User: The target is an AraC family transcriptional regulator from Flavobacteriaceae.

Target sequence: MNAKTEIKNLENLDIAYIAHQGELDNIGLVFNRLIKWATPKGLMSQENLRLLTVYHDSPKITRPENIRTSIGIVLNTPVTVEGEVNLKTISPRKCIVNRLEIKPHQFQQAWESSFAWMIENGYKKSEKDPFEIYYNNGNEHPENKFIVDLCIPIQ

Starting minibinder: DDDDDDDDDLFLSPSFQAALAAYAAAVRRARANDDDDDDEEEVEEEADELFDALSEIFRAERDELQKEFGVSASNLNILFFVYVRIRLTASRFF

Structure prediction before any mutation:
């Protein structure tokens, strides 16, 4: 049972990110590089740490080696970037936001349910990319679940 | 630790990696059978148990990891979650 689905106008998010093209199985290595970069900047110690993945291509219809993603960390303060790390602002505007408490293997079903909900309720996806946000809400999950938002920008 | 140049994995413990491999394999087996079939309850229960086992290993190792990466315990929790999430990613939902 889904925890909560809402239509929201989301604020812009400033992120530091690494762009990745390739199989989604390999993004773990990209994530490691992002964290190694972020740690000396103090970003991994900031309050309310939020990480995200932005999907620039549909994994359903895109060959795995061609899938483009951005692996990022939300910025609460300005930072300098270099190398493979870049800055951008995510401007999602009107979104279906599905707030969930889940385990990692549940993401596929959760995304499928989110898109089914969109269709069932007569909404259409916009041209902006879907994304997922992982929230640091402390360690109050006795069932090893984590709070996430699955976000579908809509028209 | 020795492999800073290569950045292979954030979580290098053999116990962690073995548990992660078991978890990932169970999830991949389920996805390999997913064309139009919604037989997900059995997969969910096995995957739940394997993720809980992996989580216990992470928690047992968390103090050492916190020292290595210089992050708070609560931030390391989300790092663990995202690391595992991403290692499982093979979405076909849109």
């Amino acid at each position: 049972m889904n925890a909560k689905t809402e239509i929201k106008n989301l604020e812009n998010l400033d992120i530091a990110y690494i762009a990745h093209q390739g199989e989604l199985d390999n993004i773990g290595l990209v994530f490691n590089r992002l964290i190694k970069w972020a740690t000396p900047k103090g970003l991994m110690s900031q309050e309310n740490l939020r990480l995200l993945t932005v999907y620039h291509d549909s994994p359903k219809i895109t060959r795995p080696e061609n899938i483009r993603t951005s692996i990022g960390i939300v910025l609460n303060t300005p930072v300098t970037v270099e190398g493979e790390v870049n800055l951008k602002t995510i401007s999602p505007r009107k979104c279906i936001v599905n707030r969930l408490e889940i385990k990692p293997h549940q993401f596929q079903q959760a995304w499928e349910s989110s898109f089914a909900w969109m269709i069932e309720n007569g909404y259409k996806k916009s041209e902006k990319d879907p994304f997922e946000i992982y929230y640091n809400n402390g360690n109050e999950h006795p069932e090893n679940k984590f709070i996430v938002d699955l976000c579908i920008p809509i028209q | 630790d020795d492999d800073d140049d290569d950045d292979d994995d954030l979580f290098l413990s053999p116990s962690f990696q073995a548990a992660l491999a078991a978890y990932a394999a169970a999830v991949r087996r389920a996805r390999a059978n997913d064309d139009d079939d919604d037989d997900e309850e059995e997969v969910e229960e096995e995957a739940d148990e394997l993720f809980d086992a992996l989580s216990e290993i992470f928690r047992a190792e968390r103090d050492e990891l916190q020292k290595e990466f210089g992050v708070s315990a609560s931030n390391l929790n989300i790092l663990f979650f995202v690391y595992v999430r991403i290692r499982l990613t093979a979405s076909r939902f849109f």

Expert: All structures and mutation effects discussed here are inferred from computational predictions, not measured.

User: How would you characterise the impact of the binder mutations I78->V + L79->V + V84->R + F93->L on the bound state?

Expert: It is predicted to be strongly destabilised. In binder helix 3, I78 lies against target Y134, Y135 and N136, and L79 against target F31, I35 and M44. The shorter valines lose these contacts. R84 trades target P104 for L29, and L93, in the tail, leaves target W111 and only grazes F115. The whole binder shifts, so no single mutation can be blamed.

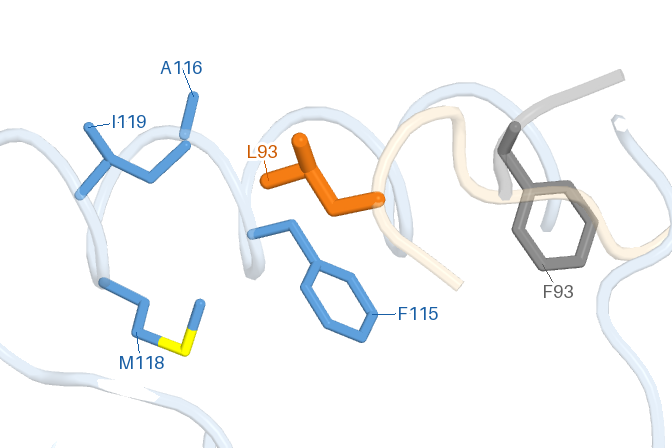
F93->L near target F115, M118 and I119, with the old binder overlaid on the new pose; old side chains are gray, new ones orange and target residues blue. Only one of the repeated predictions is pictured each time, with dashes for its possible hydrogen bonds; some don't hold up in repeat predictions, and the text doesn't count them.

User: Categorise F81->L + V84->F: affinity-enhancing, affinity-reducing or affinity-neutral.

Expert: Affinity-reducing, by prediction. Binder F81 sits among target K103, P104, F107, Y134, F146 and V148. Leucine no longer reaches K103 or V148, and F84 loses valine's contact with target P104. Poorer filling of this largely nonpolar pocket is a plausible cause.

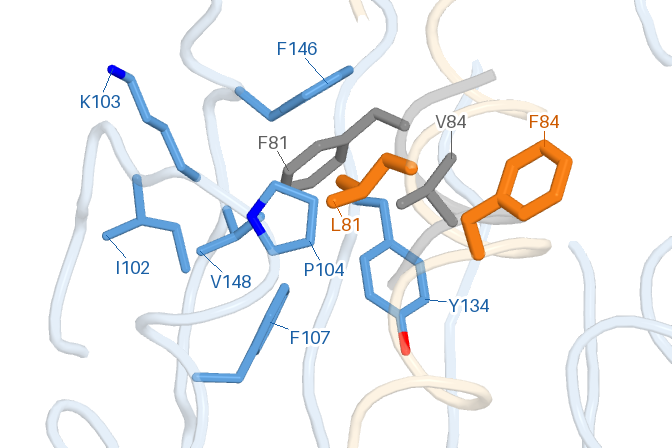
F81->L + V84->F with target K103, P104, F107, Y134, F146 and V148.

User: If we introduced E44->R + R85->F, should we expect the binder to improve?

Expert: No, expect a decline. Binder R85, in helix 3, forms a salt bridge with target E132 and a hydrogen bond to Y55 while resting against F107 and Y134. Phenylalanine can make neither polar bond and meets only target P104 and F107. In helix 2, R44 loses glutamate's faint contact with target H105 and Q106.

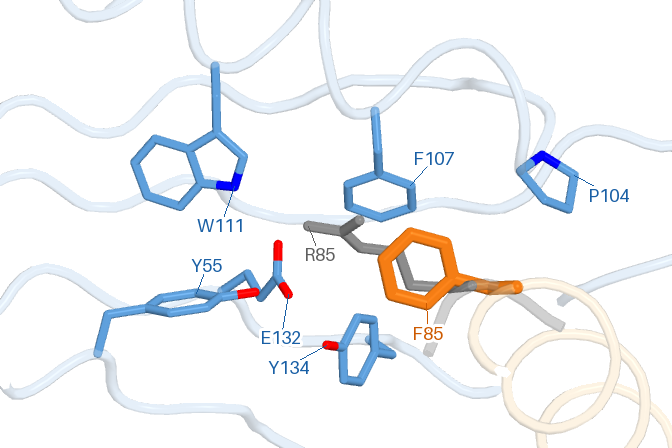
R85->F with target Y55, P104, F107, E132 and Y134.

User: Can E44->L + L79->Y + F81->E + F93->R be regarded as beneficial for engagement of the target?

Expert: No, it is predicted to be highly detrimental, and the pose moves. E81 keeps only target F146 from the phenylalanine's pocket, where a charge is probably costly. Y79 gives up target F31 and M44, lying against N32 and I35. R93 loses target W111, while L44 still skims target H105.

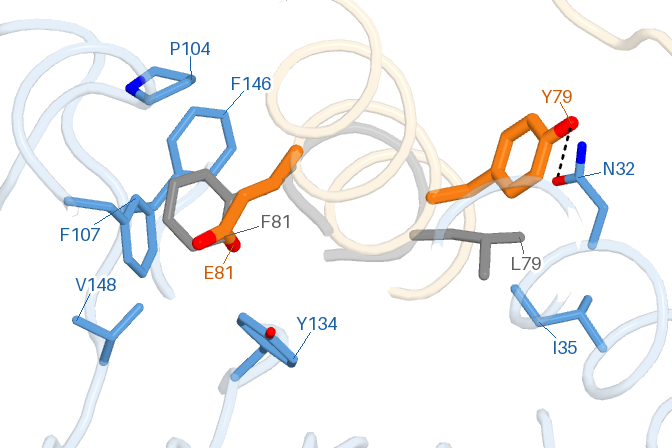
F81->E and L79->Y with target N32, I35, F107, Y134 and F146.

User: Does L10->W + R31->M + F51->K + N75->A reduce the binder's affinity for the target?

Expert: Yes, the predicted drop is large. M31 loses arginine's hydrogen bond to target Q108, and K51 loses the ring's contacts with target K103, P104 and N144. A75 cannot make asparagine's bonds to target N136 and the M44 backbone. W10 moves from target N32 to I35 and K36. Binder Y23 also stops bonding to target H105, so there are several possible causes.

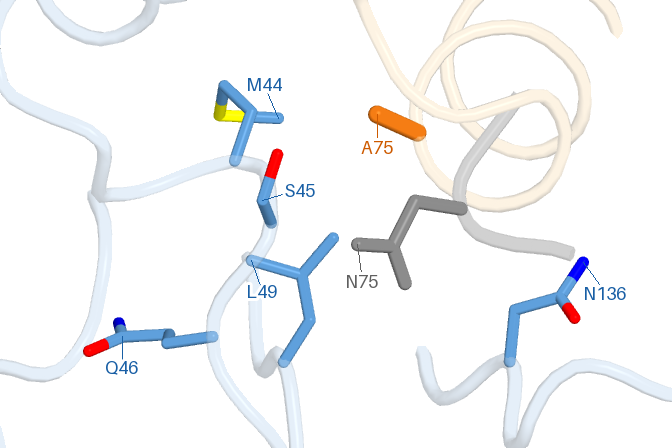
N75->A with target M44, Q46, L49 and N136.

User: What does D34->E + R85->Y do to the bound state?

Expert: It is destabilised in the model. Y85 hydrogen-bonds to target Y55 and E132 and keeps F107 and Y134, but a neutral ring cannot form the salt bridge. Loop residue 34 goes from no steady contact to brushing target Q108. The lost charge pairing or the ring's bulk may matter, though neither is isolated.

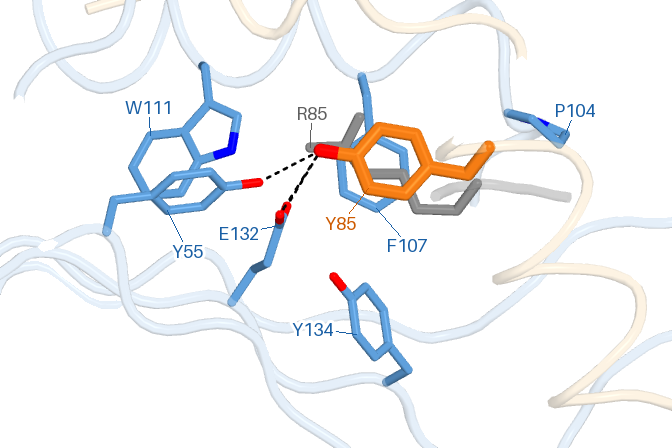
R85->Y with target Y55, F107, E132 and Y134.

User: Which affinity category fits D52->S + G70->W + N77->L + L79->Y?

Expert: Predicted affinity-reducing. In helix 2, S52 loses aspartate's salt bridge with target K103 and its hydrogen bond to N144. Y79 bonds to target N32 but leaves M44. L77 keeps target F146 and adds E140, while loop position 70 stays unengaged. Both L79->Y variants lose target M44, hinting that the ring fits poorly, though other mutations accompany it each time.

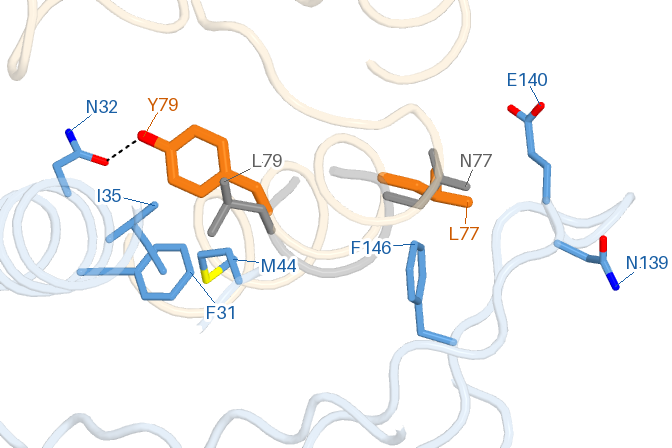
L79->Y and N77->L with target F31, N32, I35, M44, E140 and F146.

User: Should we expect L79->I + F93->Y to improve the binder?

Expert: Yes, improvement is expected, and this variant becomes the incumbent. I79 keeps target F31 and M44 but releases I35. Y93 leaves target W111 and only grazes L24. Those changes don't explain the gain. It may come from the binder's N-terminal loop, where L10 now reaches target F31 and I35 and the D8 backbone bonds to target K36.

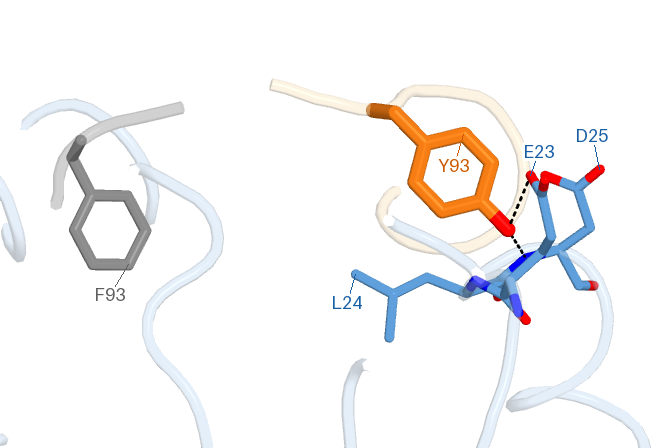
F93->Y near target E23, L24 and D25, with the old binder overlaid on the new pose.

User: Is T89->S + Y93->F beneficial for engaging the target?

Expert: No, it is predicted to be inconsequential, so the incumbent stays. Serine lacks threonine's methyl group and loosens the contact with target L24. F93 trades a light touch on target L24 for equally light ones on P59 and Q108. The tyrosine hydroxyl therefore seems unnecessary for the previous gain.

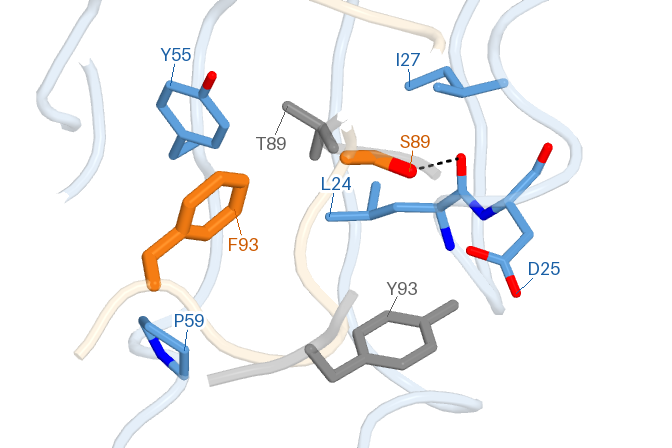
Y93->F and T89->S with target L24, I27 and P59, the old binder overlaid on the new pose.

User: Does R85->A + A90->S reduce affinity?

Expert: Yes, it is predicted to. Alanine touches target P104 and F107 but loses Y55, E132 and Y134, probably leaving this site underfilled. S90, in the tail, loses contact with target D25. The binder's N-terminal loop also sheds contacts with target F31, N32 and K36.

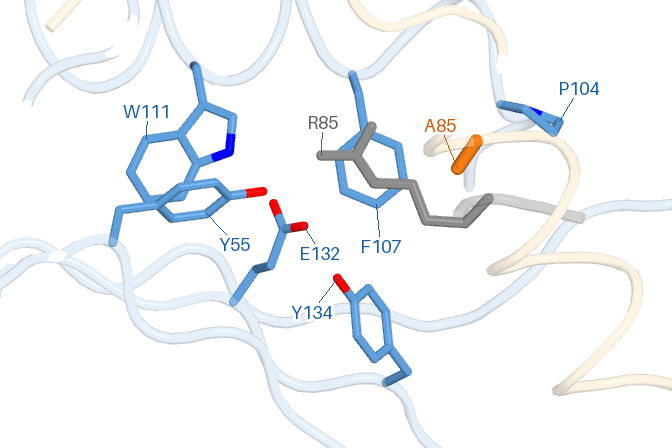
R85->A with target Y55, P104, F107, E132 and Y134.

User: How would you characterise the bound state after A47->M + D48->N + I78->L + T89->L?

Expert: It is predicted to be stabilised, making this the new incumbent, with I79 and Y93 retained. L78 keeps target L51, Y134, Y135 and N136 and adds L49. L89 extends from target L24 to I27. In helix 2, M47 stays against target H105, and N48 swaps a salt bridge with target K103 for a hydrogen bond to H105. Broader nonpolar contact may explain the gain, but the mutations cannot be credited separately.

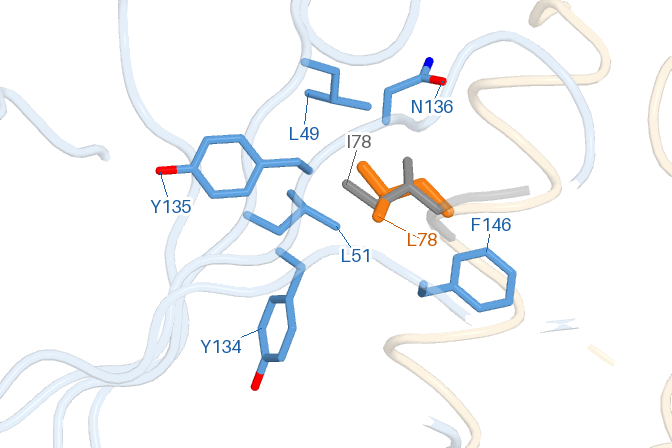
I78->L with target L49, L51, Y134, Y135 and N136.

User: Categorise the effect of F51->Y + R87->N on affinity.

Expert: Affinity-neutral in the prediction, so neither is kept. Y51 preserves the ring's contacts with target K103, P104 and N144 and adds a hydrogen bond to the N144 backbone. Neighbouring binder D52 loses its bonds to target K103 and N144, perhaps cancelling that. Position 87, in helix 3, only skims target G28 either way.

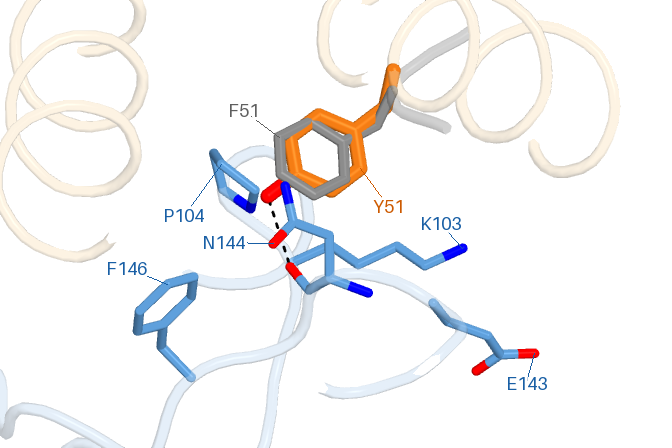
F51->Y with target K103, P104, N144 and F146.

User: If we introduced I86->L + R87->N, should we expect improvement?

Expert: No, expect no meaningful change. In helix 3, L86 meets target I27, F31 and I71 just as isoleucine does, suggesting that this hydrophobic patch accepts either shape. N87 again sits at the fringe, by target G28.

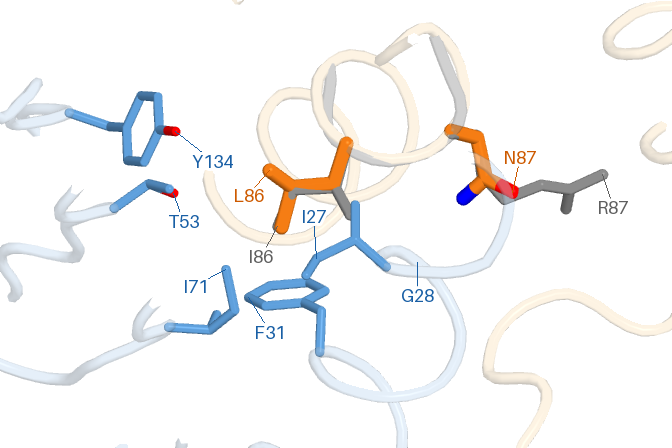
I86->L + R87->N with target I27, G28, F31 and I71.

User: Can L10->V + R59->Q + R85->V + Y93->N be regarded as beneficial?

Expert: No, it is inconsequential in the model, despite many lost contacts. V10 withdraws from target F31, I35 and K36. Q59, in helix 2, gives up a salt bridge with target E140 and a hydrogen bond to N144, and N93 leaves target Q108. V85 loses the bonds to target Y55 and E132 but lies against P104, F107 and Y134. The contacts don't explain this tolerance, but it suggests that arginine's charge at 85 is not essential in this background.

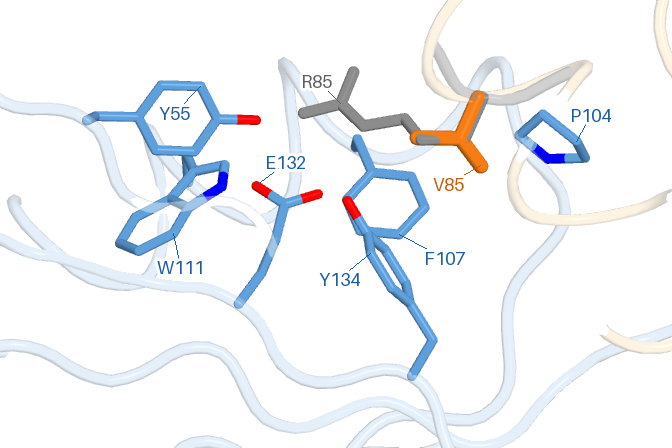
R85->V with target Y55, P104, F107, E132 and Y134.

User: Does Y23->K + R59->E + F81->Y + S91->E lower affinity?

Expert: Yes, predicted affinity falls sharply. In helix 1, Y23 touches target P104 and hydrogen-bonds to both the side chain and backbone of H105, and lysine does none of this. E59 loses target E140 and N144, and may be repelled by the former. Y81 bonds to the target's I102 backbone but loses Y134. Position 91 stays unengaged. Because a variant without R59 is tolerated, suspicion falls on losing Y23, reversing the charge at 59 or adding the hydroxyl at 81.

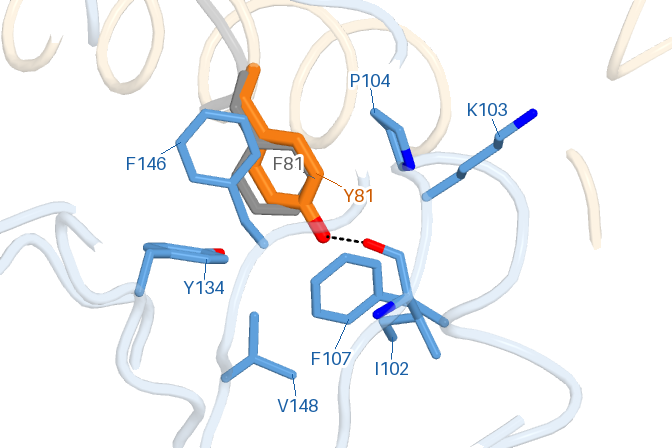
F81->Y with target I102, P104, F107, Y134 and F146.

User: What is the impact of D8->W + V71->L + Y83->F + F94->Y on the bound state?

Expert: It is predicted to be essentially unaltered. W8 exchanges backbone bonds to target N32 and K36 for contact with I35 and K36, while binder L10 loses F31, N32 and I35. The other swaps are conservative. L71 keeps target M44, F83 keeps target F31, and terminal Y94 keeps target Y55, W111 and F115 but drops P130.

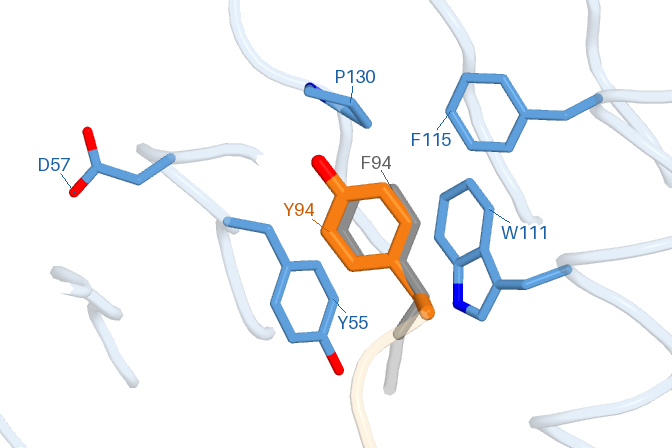
F94->Y with target Y55, W111, F115 and P130.

User: Is D9->G + N75->A + R87->N + F94->Q affinity-enhancing, affinity-reducing or affinity-neutral?

Expert: Predicted affinity-neutral. G9 loses a hydrogen bond to target N32, A75 loses those to target M44, Q46 and N136, and Q94 leaves the target's aromatic patch. N87 remains marginal. New contacts from binder F51, I79 and Y83 to target F146, I35 and N32, respectively, may compensate. This makes N75->A less likely to be the sole cause of its earlier variant's large decline.

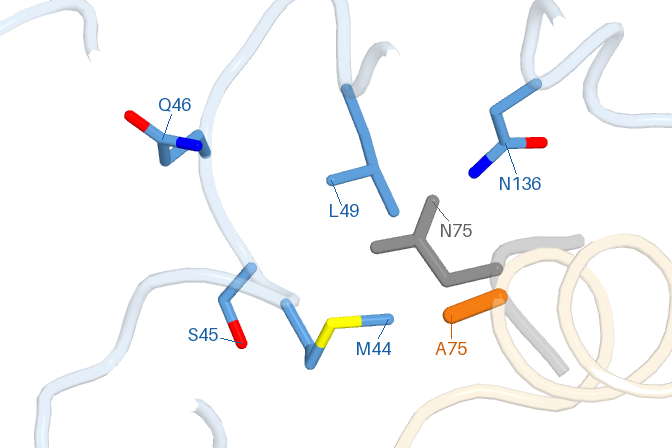
N75->A with target M44, Q46, L49 and N136.

User: Which design is best overall?

Expert: The incumbent, carrying A47->M + D48->N + I78->L + L79->I + T89->L + F93->Y. It is predicted to bind better than the starting design, and its interface is modelled with confidence.

Final sequence: DDDDDDDDDLFLSPSFQAALAAYAAAVRRARANDDDDDDEEEVEEEMNELFDALSEIFRAERDELQKEFGVSASNLNLIFFVYVRIRLLASRYF

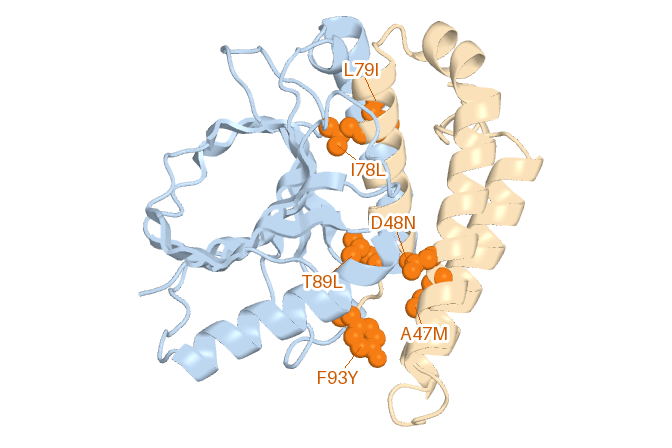
The final complex, with the target pale blue, the binder pale orange and side chains that differ from the start as orange spheres.

User: What does this target want from a binder?

Expert: The predictions favor a hydrophobic face on binder helix 3, though most mutations come in groups, so individual preferences are inferences. That means phenylalanine at 81 in the pocket around target F107, Y134 and F146, leucine at 78 by target L49 and L51, and isoleucine at 79 against target F31 and M44. Isoleucine or leucine suits 86, and leucine just beyond at 89 covers target L24 and I27. Arginine at 85 complements target Y55 and E132, although valine is tolerated in one combination.

Around target K103, P104 and H105, the predictions favor tyrosine at binder 23 and an aromatic ring at 51, supported by M47, N48 and D52. Binder positions 87, 93 and 94 and the N-terminal loop appear more forgiving.

They disfavor variants that replace F81, shorten 78 and 79 to valine, put tyrosine at 79, or place an aromatic ring or alanine at 85. Combinations with lysine at 23 or 51, or glutamate at 59 near target E140, are also best avoided.